The nanobody covers a patch of the transcriptional regulator FixK, from Alphaproteobacteria, where helices, a strand and adjoining loops present hydrophobic side chains among charged ones. Every structure and outcome here is computed, and none comes from measurement.

Target sequence: MVVHIVEDDEAVADALAIALEDLDHHPITYKDAESFLTGAALTADDWVIVDIGLPDKCGTEVVRELMDLPTPPSILAISGKSKVNLLRQLRELPDLTVLRKPLSIDMLTAAMAPKAMV

Starting nanobody: QVQLQESGGGLVQAGGSLRLSCTTSGFTDSIYAVSWFRQAPGEEREFVGAIIRSSGTTYYADSVKGRFTISRDNAKNTFYLQMNSLKTEDTAVYYCAALDDNSPYGFLGYYWGQGTQVTVSS

Backbone model:
Amino acid sequence: MVVHIVEDDEAVADALAIALEDLDHHPITYKDAESFLTGAALTADDWVIVDIGLPDKCGTEVVRELMDLPTPPSILAISGKSKVNLLRQLRELPDLTVLRKPLSIDMLTAAMAPKAMV
Amino acid sequence: QVQLQESGGGLVQAGGSLRLSCTTSGFTDSIYAVSWFRQAPGEEREFVGAIIRSSGTTYYADSVKGRFTISRDNAKNTFYLQMNSLKTEDTAVYYCAALDDNSPYGFLGYYWGQGTQVTVSS
């Protein structure tokens, strides 16, 4: 399936893309929120992995725009931020679950599995 | 995992006070913070305030600063929201939520209580 990766750190984006290809997905990477929002062709079957620590505070705005779609894609938020910073960001998006960096294939597999709810 | 239960809601006149309690159970040692949110009918859920479990540091929304106080009793796994000088616009369902890092895969997210109704009459 198509997985859109919104991540400004090229090393992280490349590692994610390789891991997703190994899981038989089709990664597409975007260096910032603007290139994603102007360039992505989304379907409800797509996944969007978004770094909520993107430059210019755009990451949480991307999540909000995706959640406002009539048929939102699956969203995985990732972050390297401290817990106190995430507490502040979750004031605005209290239903979001964040996967903390550094990432592993096991973390991605668990996050993207068809959901048994935690 | 973490389970939360609010209590203490009810009907109160403007200018009055209420204390809400949030009792936590399950894997409570992994709780990083407890937050209070509220939701009035037809409105989006609004942040009220938070407390960091280990340090006791608190944060408040501007709309409640000076009127609301969050505290904890770690011995009882209970968190409190003391609401003073209540206004009719404080009428809402109040939720406590625990920010929990009890995933082997590093997930961080809120576990929610069921909410308690607070109604402030004029």
């Amino acid at each position: 399936m198509v997985v859109h990766i919104v991540e400004d750190d090229e090393a992280v984006a490349d590692a994610l893309a390789i891991a997703l290809e190994d899981l038989d997905h089709h990664p597409i990477t975007y260096k910032d929120a603007e290139s994603f929002l102007t360039g992505a062709a989304l379907t409800a079957d797509d996944w969007v992995i978004v770094d909520i620590g993107l430059p210019d505070k755009c990451g949480t705005e991307v999540v909000r725009e995706l959640m406002d779609l009539p048929t939102p894609p699956s969203i995985l938020a990732i972050s390297g931020k401290s817990k106190v910073n995430l507490l502040r960001q979750l004031r605005e998006l209290p239903d979001l679950t964040v996967l903390r960096k550094p990432l592993s294939i096991d973390m991605l597999t668990a996050a993207m599995a068809p959901k048994a709810m935690v | 995992q973490v389970q939360l239960q609010e209590s203490g809601g009810g009907l109160v006149q403007a200018g009055g006070s209420l204390r809400l309690s949030c009792t936590t159970s399950g894997f409570t040692d992994s709780i990083y913070a407890v937050s209070w949110f509220r939701q009035a009918p037809g409105e989006e859920r609004e942040f009220v305030g938070a407390i960091i479990r280990s340090s006791g540091t608190t944060y408040y929304a501007d709309s409640v600063k000076g009127r609301f106080t969050i505290s904890r009793d770690n011995a009882k796994n209970t968190f409190y929201l003391q609401m003073n000088s209540l206004k009719t616009e404080d009428t809402a369902v109040y939720y406590c939520a625990a920010l929990d890092d009890n995933s082997p895969y590093g997930f961080l997210g809120y576990y929610w209580g069921q909410g308690t109704q607070v109604t402030v009459s004029s």

Residues are numbered sequentially along each chain, not by an antibody scheme. Each design is made from, and compared with, the parent sequence, meaning the best design so far.

## Design 1: Y110K

Problem: Binder Tyr110, in CDR3, rests against target Pro94. Does Y110K leave predicted binding intact?

Solution: No, it is predicted to impair binding severely. No reliable pose emerges, so the new contacts are unknown. A flexible, charged lysine is probably a poor substitute for a ring lying against proline.

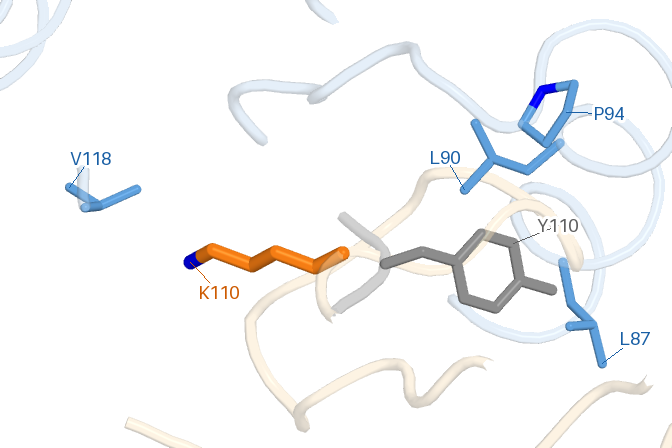
Y110K is laid onto the parent's pose near target Leu87, Leu90, Pro94 and Val118, with the old side chain gray, the new one orange and target residues blue. Here and below, any dashes link polar atoms that lie close in one sampled model; the text follows the consensus of the predictions, so the two can differ.

## Design 2: Y110M

Problem: The same binder Tyr110, against target Pro94, becomes methionine. Should Y110M be considered a downgrade from the parent sequence?

Solution: Yes, a steep predicted downgrade, again without a dependable pose. Hydrophobic character alone seems insufficient here, which suggests that the flat ring matters.

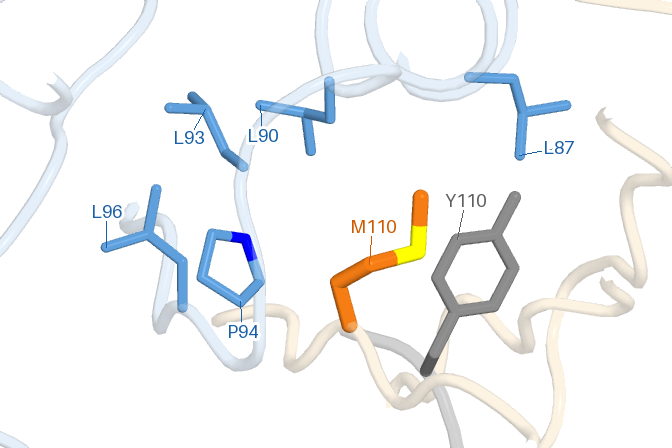
Y110M is shown with target Leu87, Leu90, Leu93, Pro94 and Leu96.

## Design 3: A33I

Problem: Binder Ala33, in CDR1, sits against target Leu87. What would you expect A33I to do to binding strength, if anything?

Solution: It is expected to weaken binding greatly. The complex cannot be modelled with confidence, but a branched isoleucine plausibly needs more room than the target helix leaves.

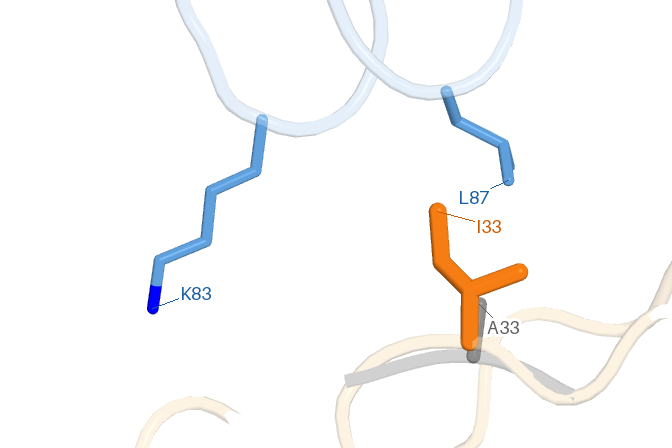
A33I is laid onto the parent's pose beside target Lys83 and Leu87.

## Design 4: F107I

Problem: Binder Phe107, in CDR3, covers target Thr97, Leu99 and Ala111. With F107I, is modelled binding tightened or loosened?

Solution: Tightened, by the look of the prediction. Ile107 keeps target Leu99 and Ala111 and exchanges Thr97 for Ala110. A compact aliphatic group may fit better in this hydrophobic spot between strand and helix. F107I is carried forward.

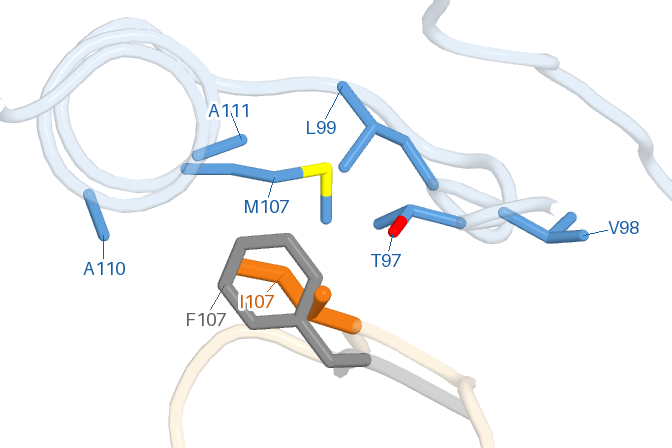
F107I is shown among target Thr97, Val98, Leu99, Met107, Ala110 and Ala111.

## Design 5: I52L+L108K

Problem: Binder Ile52, in CDR2, grazes target Leu87. Binder Leu108, in CDR3, contacts target Leu86 and shares a backbone hydrogen bond with target Val98. How does I52L+L108K compare with the parent sequence in predicted affinity?

Solution: Its predicted affinity falls far short. Leu52 still only grazes target Leu87. Lys108 keeps the backbone bond and lies against target Leu86, Val98 and Arg100. A positive charge beside hydrophobic residues and an arginine is a likely cost, although neither swap is tested alone.

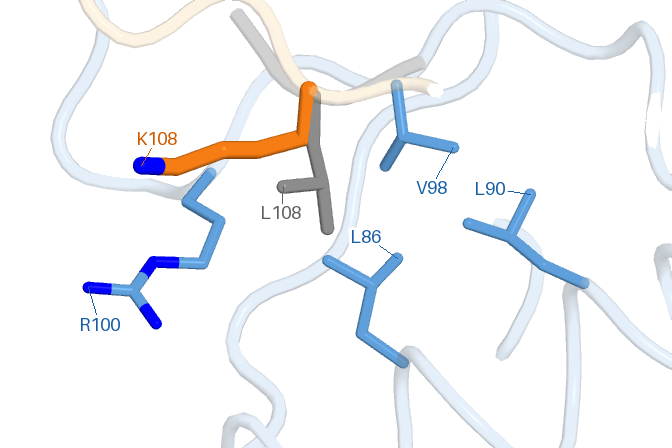
L108K is shown with target Leu86, Leu90, Val98 and Arg100.

## Design 6: D101E+Y105W

Problem: In CDR3, binder Asp101 forms a salt bridge with target Lys83, and binder Tyr105 covers target Asp106, Met107 and Ala110. Is the nanobody predicted to bind better with D101E+Y105W?

Solution: No, it is predicted to bind far worse, and no trustworthy pose is found. Both swaps preserve the general chemistry while adding size, so either or both might spoil a close fit.

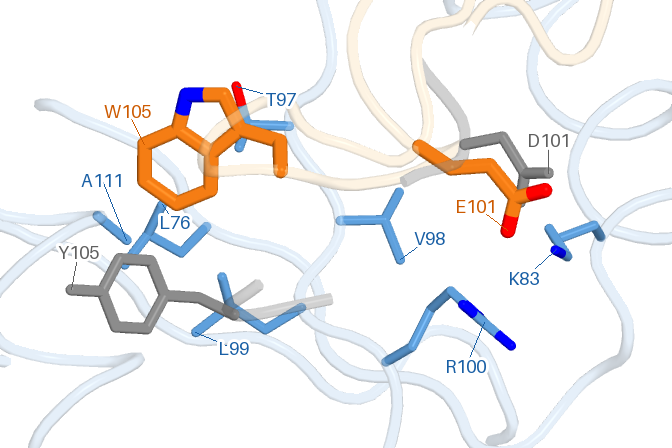
D101E+Y105W is laid onto the parent's pose, with target residues including Lys83, Leu99, Arg100 and Ala111.

## Design 7: D29S+S103P

Problem: Neither binder Asp29, in CDR1, nor binder Ser103, in CDR3, touches the target consistently. Does D29S+S103P leave predicted binding intact?

Solution: Yes, and it improves predicted binding. Neither new residue makes a lasting contact, but others shift. Binder Glu44 gains a salt bridge with target Arg64, binder Asp101 a backbone hydrogen bond to target Lys83, and binder Tyr110 a contact with target Leu90. Binder Leu99 leaves target Leu87.

Proline may stiffen CDR3 in a useful shape, or removing the CDR1 charge may help, and the two effects cannot be separated. Both swaps are carried forward.

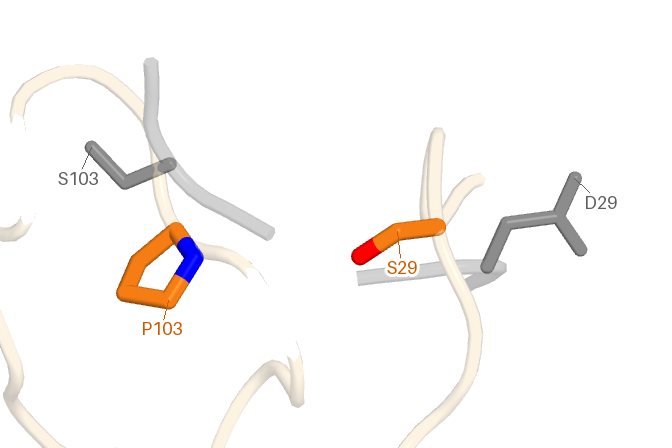
D29S+S103P is shown, with no target residue near enough to draw.

## Design 8: Y32D

Problem: Binder Tyr32, in CDR1, lies against target Lys83 and hydrogen-bonds to the backbone of target Val84. Should Y32D count as a downgrade from the parent sequence?

Solution: Yes, a large predicted downgrade. Asp32 forms a salt bridge with target Lys83, but the tyrosine's contacts are gone. Among other shifts, binder Tyr59 leaves target Leu87 and binder Asp101 loses its backbone bond. A new charge pair apparently cannot replace the ring and its hydroxyl.

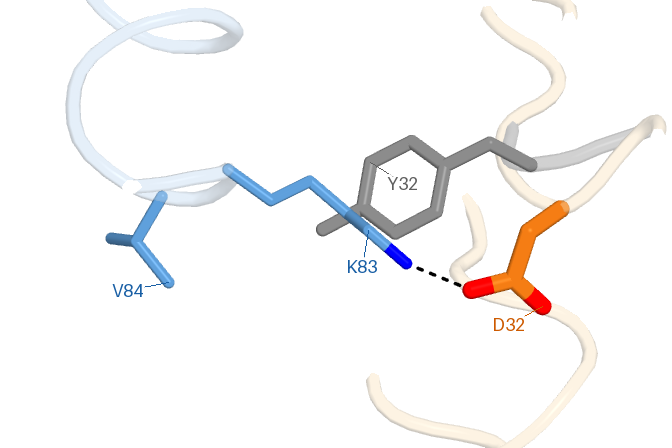
Y32D is shown beside target Lys83 and Val84.

## Design 9: Y105S

Problem: Binder Tyr105 spans target Asp106, Met107 and Ala110 on a helix. What effect on binding strength would you expect from Y105S?

Solution: The prediction is much weaker binding. Ser105 only brushes target Met107, binder Ile107 loses target Ala110, and binder Glu44 loses its salt bridge. Serine keeps a hydroxyl but probably lacks the reach and surface to cover this helix.

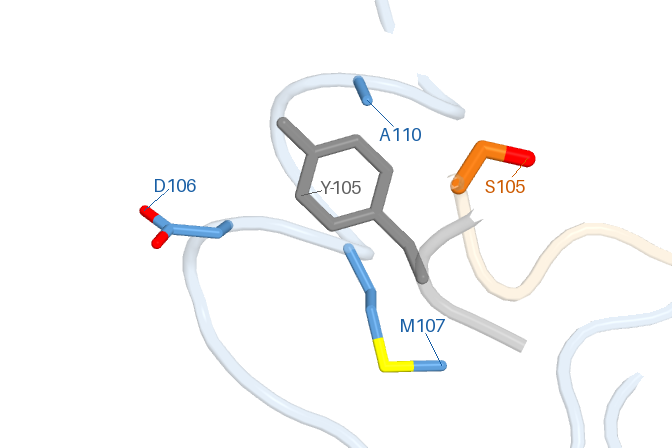
Y105S is shown with target Asp106, Met107 and Ala110.

## Design 10: Y32H

Problem: Histidine replaces binder Tyr32, which contacts target Lys83 and the backbone of target Val84. With Y32H, is computed binding tightened or loosened?

Solution: Loosened considerably, according to the prediction. His32 still lies against target Lys83, as binder Asp101 now does too, but the hydrogen bond to target Val84 is missing. The shorter side chain probably cannot reach the backbone that tyrosine's hydroxyl engages.

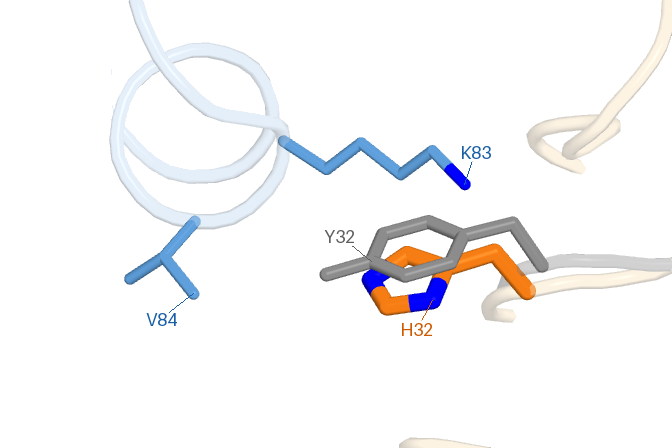
Y32H is shown beside target Lys83 and Val84.

## Design 11: Y105G

Problem: Y105G removes the binder side chain that covers target Asp106, Met107 and Ala110. How does its expected affinity compare with that of the parent sequence?

Solution: Its expected affinity falls short. Gly105 makes only glancing contact with target Leu99 and Met107, and binder Tyr59 leaves target Leu87. Lost packing is again the likely cause, though the contacts do not explain why glycine costs less than serine.

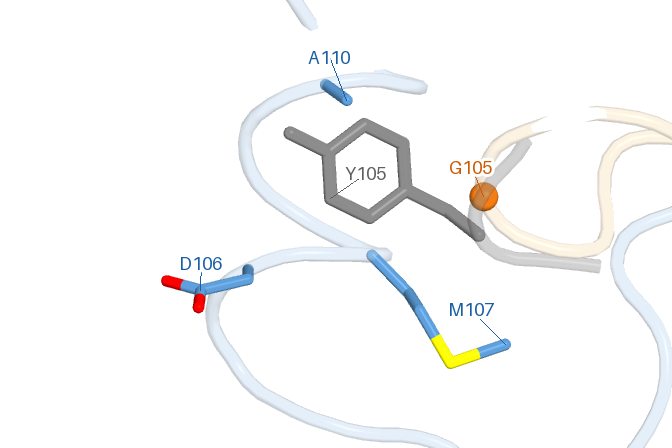
Y105G is shown with target Asp106, Met107 and Ala110.

## Design 12: Y110N

Problem: Binder Tyr110 now rests on both Leu90 and Pro94 of the target. Is the nanobody predicted to bind better with Y110N?

Solution: No, predicted binding is worse. Asn110 trades that packing for a hydrogen bond to the backbone of target Pro94. Target Leu87 regains binder Leu99 but loses binder Tyr59. The new bond may offset part of the ring's loss, although the more damaging lysine and methionine swaps come from a different parent.

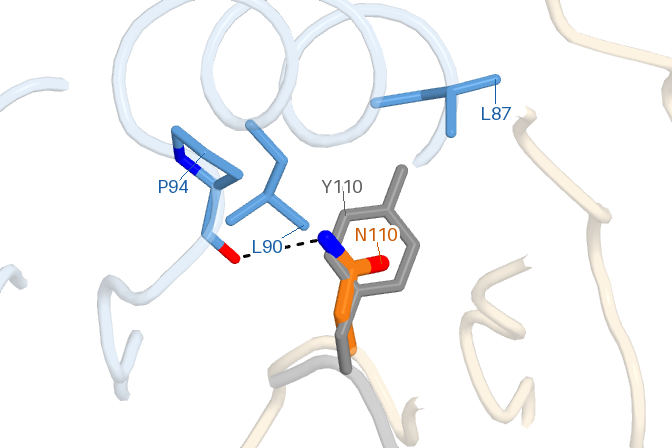
Y110N is shown with target Leu87, Leu90 and Pro94.

## Design 13: Y59K

Problem: Binder Tyr59, in CDR2, leans on target Leu87. Does Y59K leave modelled binding intact?

Solution: No, modelled binding is badly impaired, with no convincing pose. Lysine probably covers the leucine poorly and may also be repelled by nearby target Arg88 and Arg91.

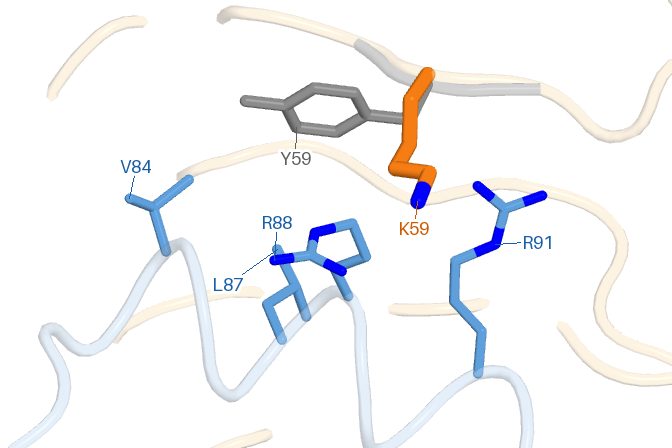
Y59K is laid onto the parent's pose near target Val84, Leu87, Arg88 and Arg91.

## Design 14: L108T

Problem: Binder Leu108 touches target Leu86 and pairs its backbone with target Val98. Should L108T be considered a downgrade from the parent sequence?

Solution: Yes, a predicted downgrade. Thr108 keeps both interactions and also packs against target Val98, but binder Phe37 loses target Arg91 and binder Glu44 loses target Arg64. The smaller, more polar residue may seat the loop differently, with effects that reach the framework.

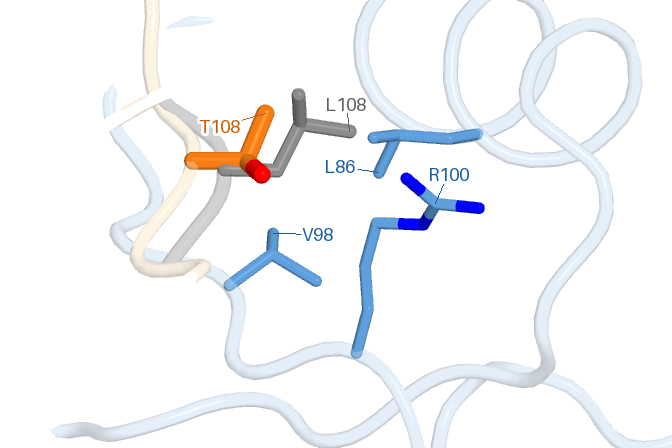
L108T is shown with target Leu86, Val98 and Arg100.

## Design 15: Y32R

Problem: Arginine replaces binder Tyr32, the partner of target Lys83 and Val84. What would you expect Y32R to do to binding strength?

Solution: It is predicted to weaken binding sharply. The pose is too uncertain to show contacts, but a positive charge next to target Lys83 may add repulsion to the loss of tyrosine.

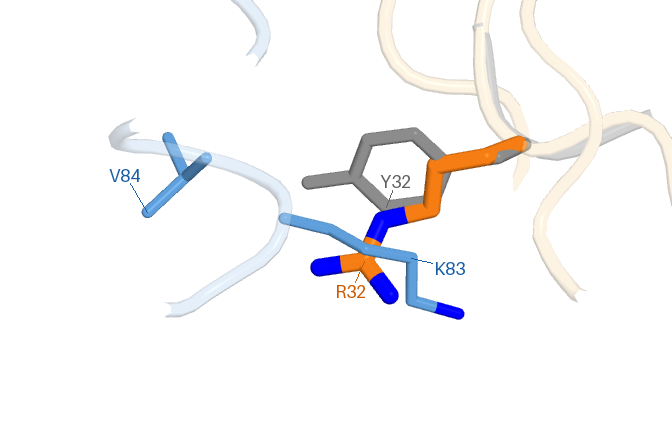
Y32R is laid onto the parent's pose beside target Lys83 and Val84.

## Design 16: G109R

Problem: Binder Gly109, in CDR3, makes only faint contact with target Leu96. With G109R, is predicted binding tightened or loosened?

Solution: Tightened, going by the prediction. Arg109 sits near target Lys115, another positive charge, and binder Glu44 loses its salt bridge with target Arg64. These contacts do not explain the gain. G109R is carried forward.

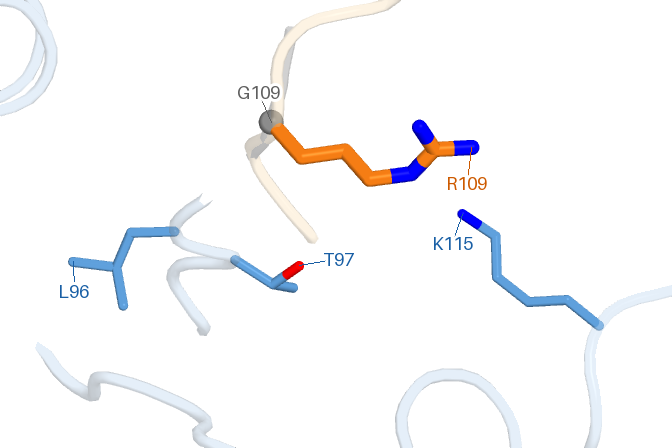
G109R is shown with target Leu96, Thr97 and Lys115.

## Design 17: Y32D with Arg109

Problem: The parent sequence now includes Arg109, and its Tyr32 still engages target Lys83 and Val84. How does Y32D compare with this parent in computed affinity?

Solution: Its computed affinity falls far short. Asp32 scarcely reaches target Lys83 and forms no salt bridge. Binder Gly106 loses its backbone bond to target Arg100, binder Leu108 trades target Arg100 for Leu90, and binder Tyr59 leaves target Leu87. This suggests that Tyr32 helps position the wider interface.

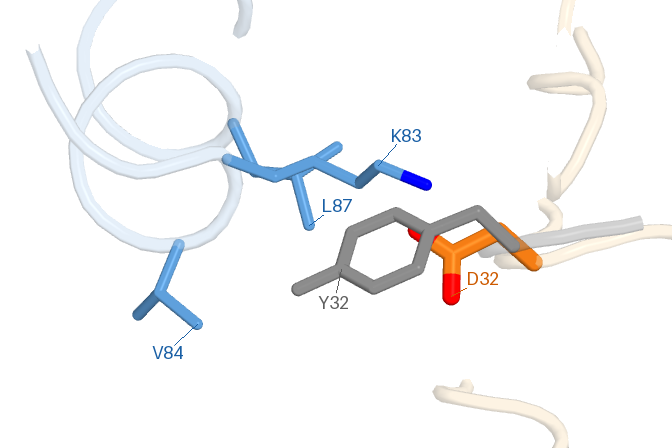
Y32D is shown with target Lys83, Val84 and Leu87.

## What the predictions favor

The best design carries D29S+S103P+F107I+G109R. It ranks far above the start, and its interface is predicted with confidence.

Final nanobody: QVQLQESGGGLVQAGGSLRLSCTTSGFTSSIYAVSWFRQAPGEEREFVGAIIRSSGTTYYADSVKGRFTISRDNAKNTFYLQMNSLKTEDTAVYYCAALDDNPPYGILRYYWGQGTQVTVSS

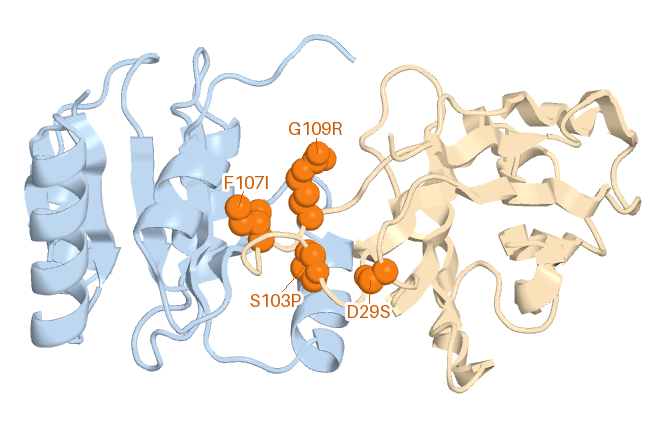
The final complex is shown with the target pale blue, the binder pale orange and the side chains that differ from the start as orange spheres.

The predictions favor tyrosine at binder positions 32, 59, 105 and 110, where every design with a replacement ranks lower. Tyr32 appears to need both its ring, against target Lys83, and its hydrogen bond to target Val84. Tyr59 covers target Leu87 and Arg91, Tyr105 the helix around target Met107, and Tyr110 target Leu90 and Pro94.

Along the target strand, they favor aliphatic side chains, with isoleucine at binder position 107 and leucine at 108. The backbones of binder Gly106 and Leu108 bond to target Arg100 and Val98, respectively. A small residue appears to suit binder position 33. Binder Asp101 and Arg45 form salt bridges with target Lys83 and Asp95, and framework Phe37, Phe47 and Trp112 cover target Arg91 and Pro94, though none of these five is varied alone.

Binder positions with little direct contact offer room for predicted gains, as with Ser29 and Pro103 together, and Arg109. The predictions argue against crowding position 33, placing charges against the target's leucines, and giving up a well-packed ring for a lone salt bridge or hydrogen bond.